# Nanobody design review: an Actinoplanes response regulatory domain

Target sequence: MHQPTILVVEDDPDILEVTELALKSRGFQTLGASAGADAVDICRTRQGQIDAIVADLSIPGDQSRFTDTVAAEYPNIKIVYATGIPRHIALSTGMVQANAPYLQKPVDADLLASVLRGQLLGTG

Starting nanobody (VHH) sequence: QVQLQESGGGLVQAGGSLRLSCAASGSSEKIFYEGWYRQAPGKEREQVAGIYIGYIFYYADSVKGRFTISRDNDTVYLQMNSLKPEDTAVYYCAASLDRDYYDFDELKYWGQGTQVTVSS

The predicted pose of the binder on its target:
Amino acid sequence: MHQPTILVVEDDPDILEVTELALKSRGFQTLGASAGADAVDICRTRQGQIDAIVADLSIPGDQSRFTDTVAAEYPNIKIVYATGIPRHIALSTGMVQANAPYLQKPVDADLLASVLRGQLLGTG
Amino acid sequence: QVQLQESGGGLVQAGGSLRLSCAASGSSEKIFYEGWYRQAPGKEREQVAGIYIGYIFYYADSVKGRFTISRDNDTVYLQMNSLKPEDTAVYYCAASLDRDYYDFDELKYWGQGTQVTVSS
Repeated sequence: MHQPTILVVEDDPDILEVTELALKSRGFQTLGASAGADAVDICRTRQGQIDAIVADLSIPGDQSRFTDTVAAEYPNIKIVYATGIPRHIALSTGMVQANAPYLQKPVDADLLASVLRGQLLGTG
Repeated sequence: QVQLQESGGGLVQAGGSLRLSCAASGSSEKIFYEGWYRQAPGKEREQVAGIYIGYIFYYADSVKGRFTISRDNDTVYLQMNSLKPEDTAVYYCAASLDRDYYDFDELKYWGQGTQVTVSS
């Protein structure tokens, strides 16, 4: 019996809270981080026992891109982008995985949950 | 609550350089996006370059390697090198005070425009 654990990375505290509550109500466990360094620290503390990350790209001070660090250290963690940055901008700058789901804010909670479930149906 | 003022446009021969400036005033609120757009006669306004949240830089393919966007305090610059006649347009600066809304149709703050004319 396993509830997926989702790390939500979002520097806006209201969006972080709403997103965590919405995912919890839909059968996920959640962890929250407001900065990229904190997200990496959580992954390391959990020894990569996080099923997916919901990542905002517009995190202040994240020039080194925390998702690159997580992907290198914990390649089995799924990444779903949820951000206000248009997808074509993110692709043209090379900052996102081309095949990862990309949801533009404001993010529908049912859609986010559905996308996460789709990502987690694969083998770990 | 922010006013944008462009300057630095003009007439230049192909191969030349210009530096556009966009000064922001009227608000102490944080600006999360600054960008340059251009509109040639009979064409739609297009994004030339942008700075998202101070460190994510975008350039249109047509200007990569020739144009550089930068910011110093309340002023955003567009350094335009190796200019071509195709760069002839009215150039506009734009800004967003909202970290989650960067699309062209959501931008609320625009300058008046400055003409750039590149002669062959």

The target is a response regulatory domain-containing protein from Actinoplanes, and the sequence may be one domain of it. The site consists mostly of loops. It includes a charged cluster (Glu10, Asp11, Asp56 and Lys105), a loop from Leu57 to Gln63, and a largely nonpolar surface around Gly84, Ile85, Pro86, Ile89 and Met95. The nanobody meets it through CDR2 and CDR3.

All structures and binding effects here are model predictions, and experiments might show something different. Residues are numbered sequentially along each chain, without an antibody numbering scheme. Every mutation is in the binder, and each variant is built from and compared with the working design, the best one up to that point.

## Ser96Thr/Tyr102Met

Both mutations are in CDR3, where Ser96 has no steady contact with the target and Tyr102 rests against target Gly84 and Ile85. The pair is likely a setback.

The variant has no reliably predicted binding position, so its contacts cannot be read. Loss of the tyrosine's packing is a plausible cause, but this comparison cannot separate the two mutations.

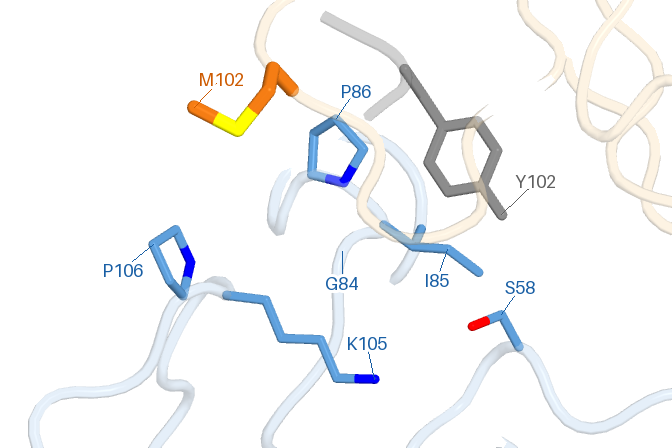
Tyr102Met is overlaid on the earlier design's pose, with the old side chain gray, the new one orange and target residues, including Gly84, Ile85 and Pro86, blue. In every panel, a dashed line is a polar contact in that particular model; the text counts only contacts that most of the models share.

## Ile56Phe

Binder Ile56, in CDR2, touches target Met95, and phenylalanine replaces its branched chain with a larger ring. Versus the working design, this variant is probably a much weaker binder.

The prediction does not settle on a bound arrangement. Since both side chains are hydrophobic, size or shape may be the difficulty.

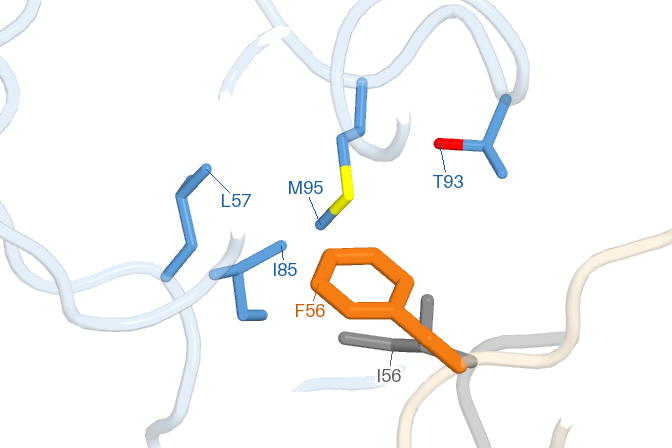
Ile56Phe is overlaid on the earlier pose near target Leu57, Ile85, Thr93 and Met95.

## Tyr102Trp

This mutation enlarges the CDR3 ring that lies against target Gly84 and Ile85. Predicted affinity goes down.

The modelled complex is too uncertain to show what tryptophan touches. Glycine leaves backbone exposed for a flat ring to rest on, but the broader indole may fit this surface less well than tyrosine.

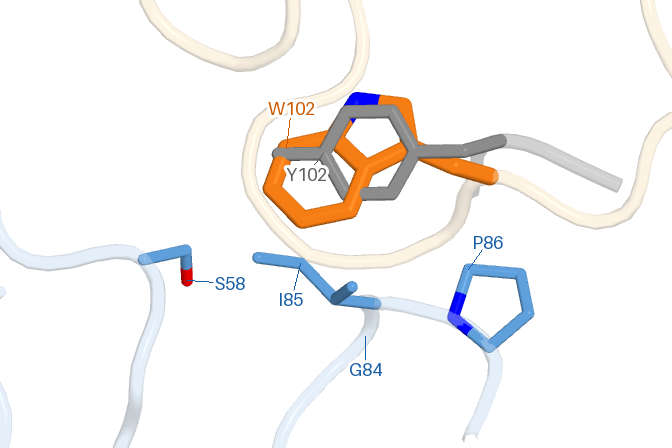
Tyr102Trp is shown with target Ser58, Gly84, Ile85 and Pro86.

## Tyr102His

Here a smaller, more polar ring replaces the tyrosine over target Gly84 and Ile85. Compared with the working design, the variant is predicted to bind far worse.

No dependable structure emerges. Histidine may cover the nonpolar surface poorly, and together with tryptophan it suggests that aromatic character alone is not enough.

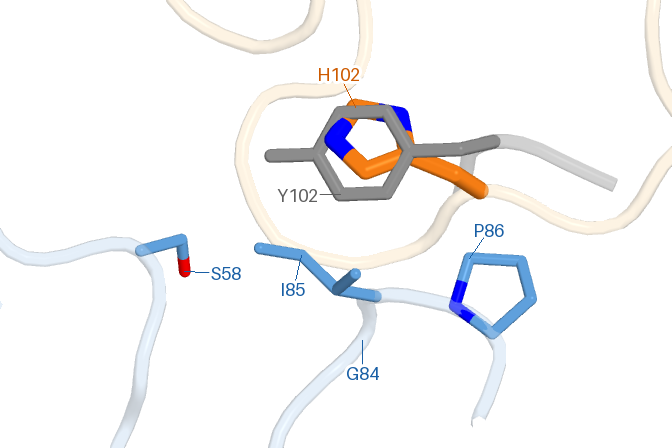
Tyr102His is shown beside target Ser58, Gly84, Ile85 and Pro86.

## Ile53Thr

Ile53, in CDR2, sits against target Ser58. Threonine keeps its branching but is shorter and carries a hydroxyl. Ile53Thr is likely a setback.

The new contacts are uncertain. Although serine could in principle hydrogen-bond to threonine, isoleucine's nonpolar bulk appears to be worth more against this loop.

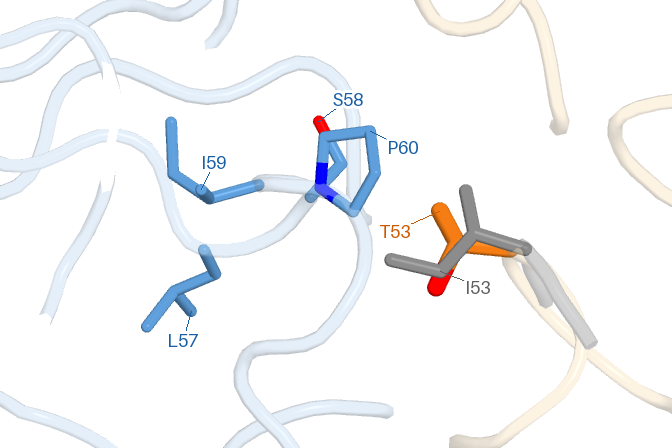
Ile53Thr is shown with target Leu57, Ser58, Ile59 and Pro60.

## Arg99Lys

Arg99, in CDR3, forms a salt bridge with target Asp11. Lysine keeps the positive charge on a smaller end group. Versus the working design, still the starting sequence, this variant is probably the stronger binder.

Lys99 forms salt bridges with target Glu10, Asp11 and Asp56, lies against Asp11 and hydrogen-bonds to target Ser58. Its compact ammonium group may fit among the carboxylates better than arginine's broad guanidinium, apparently outweighing the nearby positive charge of target Lys105. Arg99Lys is carried forward.

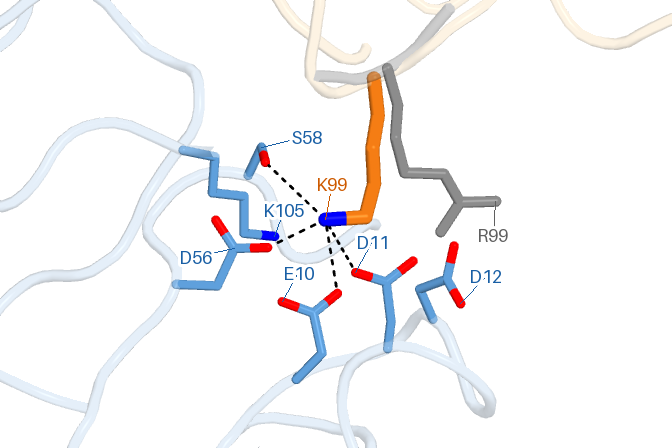
Arg99Lys is shown with target Glu10, Asp11, Asp12, Asp56, Ser58 and Lys105.

## Tyr101Arg/Leu107Met

Neither Tyr101 nor Leu107, both in CDR3, touches the target consistently. One mutation adds a positive charge and the other exchanges hydrophobic side chains. Predicted affinity goes up.

The new residues make no steady contact either, so the contacts do not explain the gain. Longer-range attraction to the target's acids or a change in loop shape is possible, and neither mutation can be credited alone. Both join the working design.

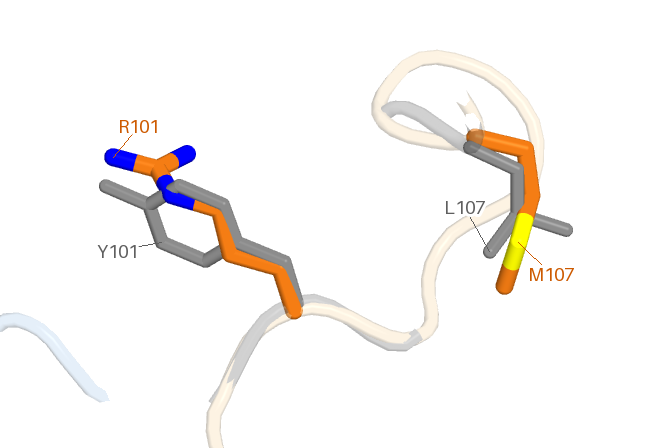
Tyr101Arg/Leu107Met is shown with no target residue close enough to be drawn.

## Tyr102Arg/Asp103Trp

In the working design, Tyr102 now covers target Gly84, Ile85 and Pro86, while its neighbour Asp103 hydrogen-bonds to target Gln104. Set against that design, the double variant is computed to bind far worse.

The nanobody cannot be placed with confidence. A charge on the nonpolar surface, the bulk of tryptophan, or both could be responsible.

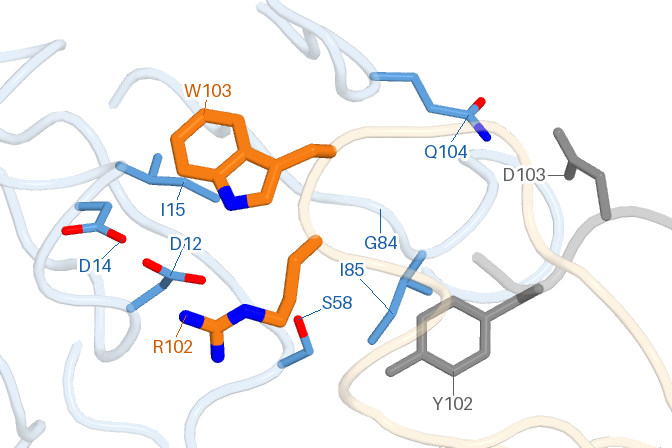
Tyr102Arg/Asp103Trp is overlaid on the earlier pose near target residues including Ser58, Gly84, Ile85 and Gln104.

## Tyr102Met

Methionine, this time alone, replaces the ring that spans target Gly84, Ile85 and Pro86. The mutation is likely a setback.

Met102 reaches only Ile85. Binder Tyr52 picks up contact with target Ile85 and Pro86, and binder Asp103 meets Pro86 but loses its hydrogen bond to target Gln104. These shifts apparently do not compensate for a flexible chain covering less surface than the ring.

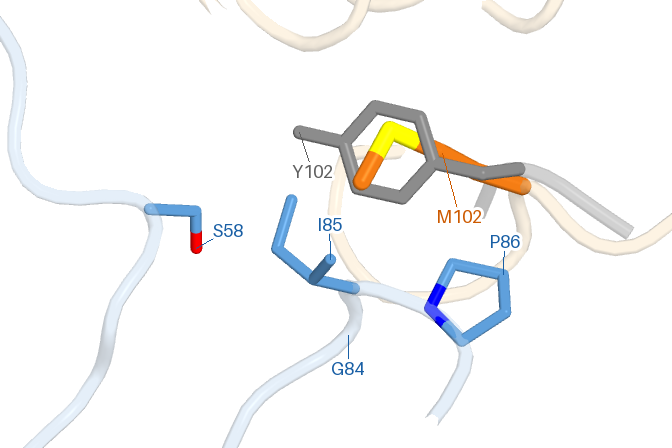
Tyr102Met is shown with target Ser58, Gly84, Ile85 and Pro86.

## Tyr102Ile

A branched aliphatic side chain takes the tyrosine's place against target Gly84, Ile85 and Pro86. Versus the working design, this variant is probably the weaker binder by a wide margin.

Ile102 touches the same target residues, although binder Lys99 loses its packing against target Asp11. The contacts alone hardly explain so large a drop. Branching close to the backbone may shift CDR3, and touching the same residues need not mean fitting them equally well.

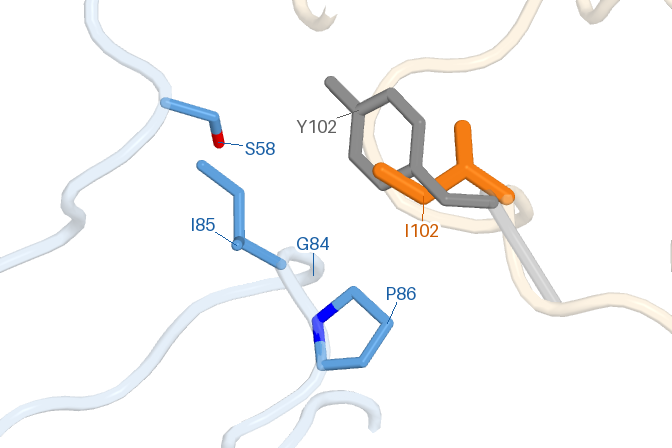
Tyr102Ile is shown beside target Ser58, Gly84, Ile85 and Pro86.

## Asp100Tyr

Asp100, in CDR3, lies against target Lys105 and forms a salt bridge with it, but is also near the like charge of target Asp56. Tyrosine is neutral and much larger. Predicted affinity falls sharply.

There is no trustworthy bound structure to inspect. Losing the salt bridge, perhaps with added crowding, probably costs more than removing the repulsion gains.

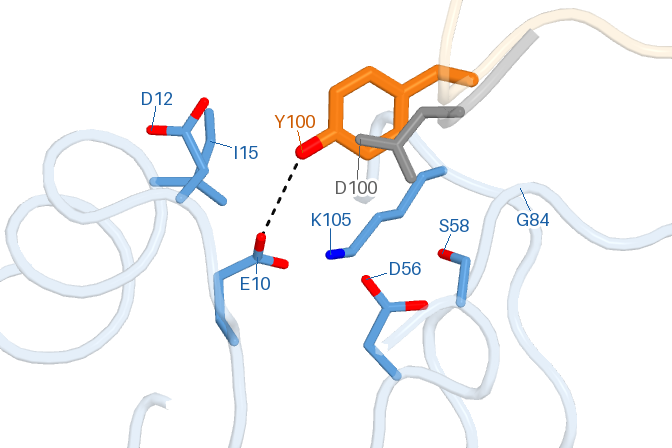
Asp100Tyr is shown with target residues including Glu10, Asp12, Asp56 and Lys105.

## Tyr52Leu/Asp100His

Tyr52, in CDR2, leans on the target's helical Ile89, and binder Asp100 pairs with target Lys105. The mutations remove a ring from one position and a negative charge from the other. Relative to the working design, binding is predicted to be far worse.

The variant's placement is unresolved. Loss of the salt bridge would agree with Asp100Tyr, but the leucine may also contribute.

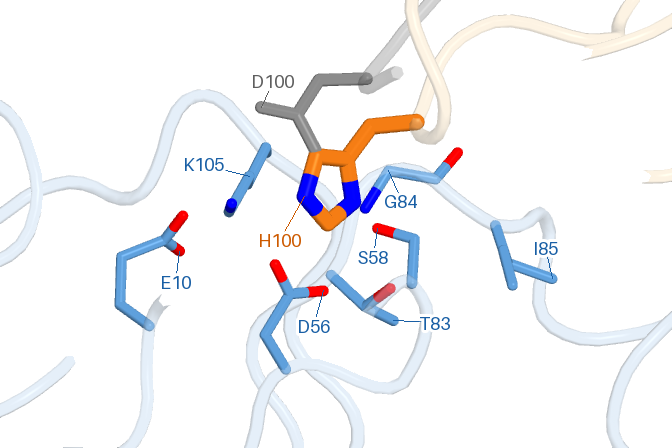
Asp100His is overlaid on the earlier pose near target residues including Glu10, Asp56, Ser58 and Lys105.

## Tyr52Gly

Glycine removes the whole CDR2 side chain that meets target Ile89. Tyr52Gly is likely a major setback.

The prediction gives no clear binding mode. The lost packing is a plausible cause, though glycine's flexibility could also loosen CDR2 and disturb its other contacts.

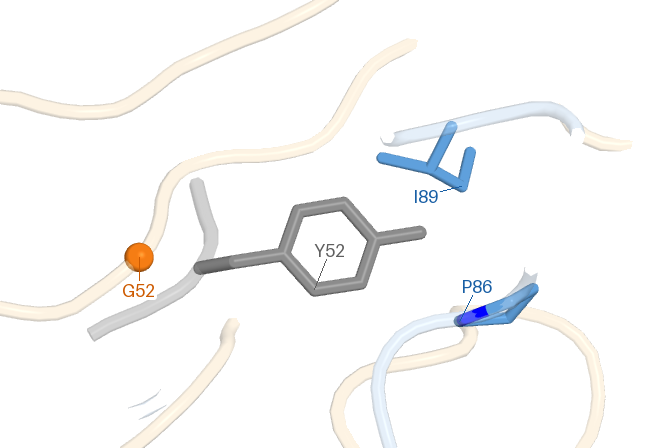
Tyr52Gly is overlaid on the earlier pose beside target Pro86 and Ile89.

## Asp103Leu

Asp103, in CDR3, hydrogen-bonds to target Gln104. Leucine has a similar branched shape but is nonpolar. Versus the working design, this variant is probably the stronger binder.

Leu103 gives up the hydrogen bond and settles against target Pro86, while binder Tyr102 trades its contact with Pro86 for target Ser58. Covering the proline ring may be worth more than a polar contact that competes with water. Asp103Leu is carried forward.

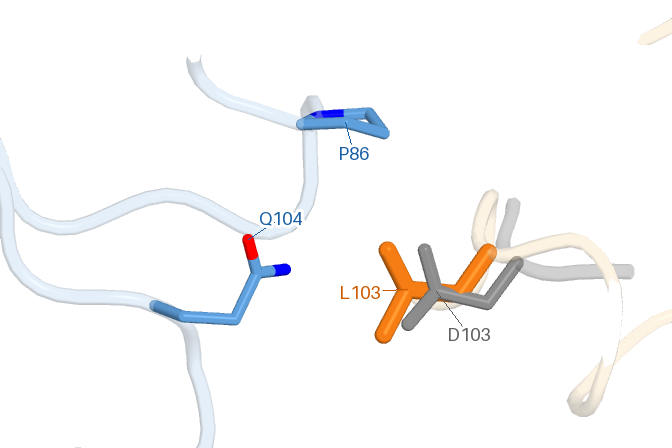
Asp103Leu is shown with target Pro86 and Gln104.

## Tyr102Ser

Tyr102 now contacts target Ser58, Gly84 and Ile85. Serine retains a hydroxyl but has no ring. Predicted affinity drops steeply.

No reliable contacts can be assigned. Serine is probably too short to fill the space, consistent with a preference for tyrosine's particular size and shape.

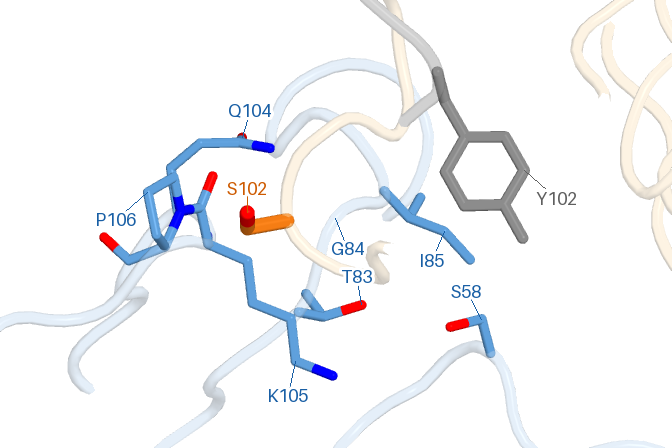
Tyr102Ser is overlaid on the earlier pose near target residues including Ser58, Gly84 and Ile85.

## Tyr55Ala

Tyr55, in CDR2, hydrogen-bonds to the backbone of target Ile59 and Asp62 and nestles against target Pro60, Asp62 and Gln63. Alanine cuts it back to a methyl group. Compared with the working design, the variant is expected to bind far worse.

Ala55 only grazes Gln63. Binder Tyr58 also loses target Ser92, and binder Tyr102 loses target Ser58. This suggests that Tyr55 both grips the loop and helps seat the rest of the interface.

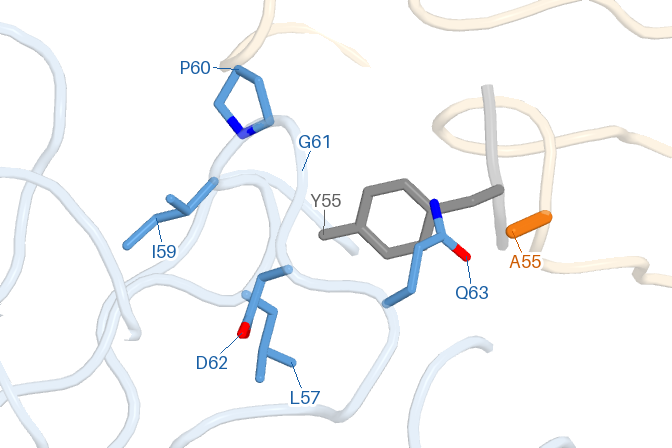
Tyr55Ala is shown with target loop residues including Ile59, Pro60, Asp62 and Gln63.

## Final design: Arg99Lys/Tyr101Arg/Asp103Leu/Leu107Met

The best design overall is predicted to bind far better than the starting nanobody, and its interface is modelled with confidence.

Final sequence: QVQLQESGGGLVQAGGSLRLSCAASGSSEKIFYEGWYRQAPGKEREQVAGIYIGYIFYYADSVKGRFTISRDNDTVYLQMNSLKPEDTAVYYCAASLDKDRYLFDEMKYWGQGTQVTVSS

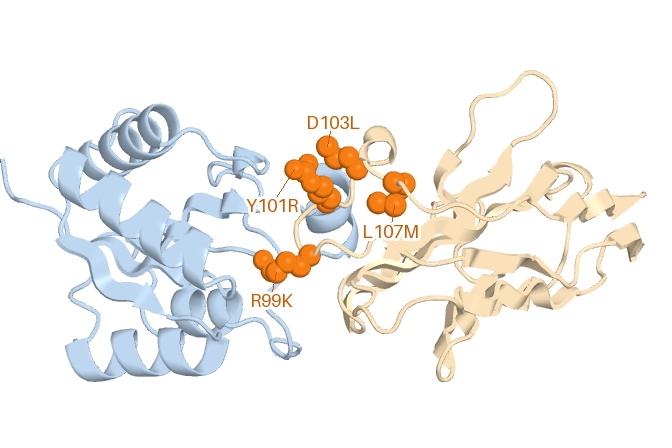
The whole final complex is shown with the target pale blue, the binder pale orange and the side chains changed by Arg99Lys/Tyr101Arg/Asp103Leu/Leu107Met as orange spheres.

## What this target wants from a binder

In CDR2, the predictions favor keeping the starting aromatic and branched nonpolar side chains. Tyr55 supplies a ring and hydrogen bonds for the target's Ile59 to Gln63 stretch, and Tyr52 covers target Ile89. Ile53 meets target Ser58 and Ile59, and Ile56 meets target Met95. Binder Tyr58 contacts target Ile89 and Ser92, though no variant tests it.

In CDR3, they favor complementary charges beside closely fitted packing: Lys99 for the target's acidic cluster, Asp100 for target Lys105, Tyr102 over target Gly84 and Ile85, and Leu103 on target Pro86. Binder Arg101 and Met107 are favored as a pair, for reasons the contacts do not reveal.

The predictions argue against stripping the side chain from binder position 52 or 55, making 53 smaller and polar, putting a large ring at 56, or exchanging the acid at 100 for a ring. Every variant that replaces Tyr102 is predicted to lose affinity, even when the replacement is aromatic or hydrophobic. At positions that touch the target, the favored mutations keep roughly the same size while better matching the surface opposite: a compact positive charge for the acids, and a nonpolar side chain for the proline.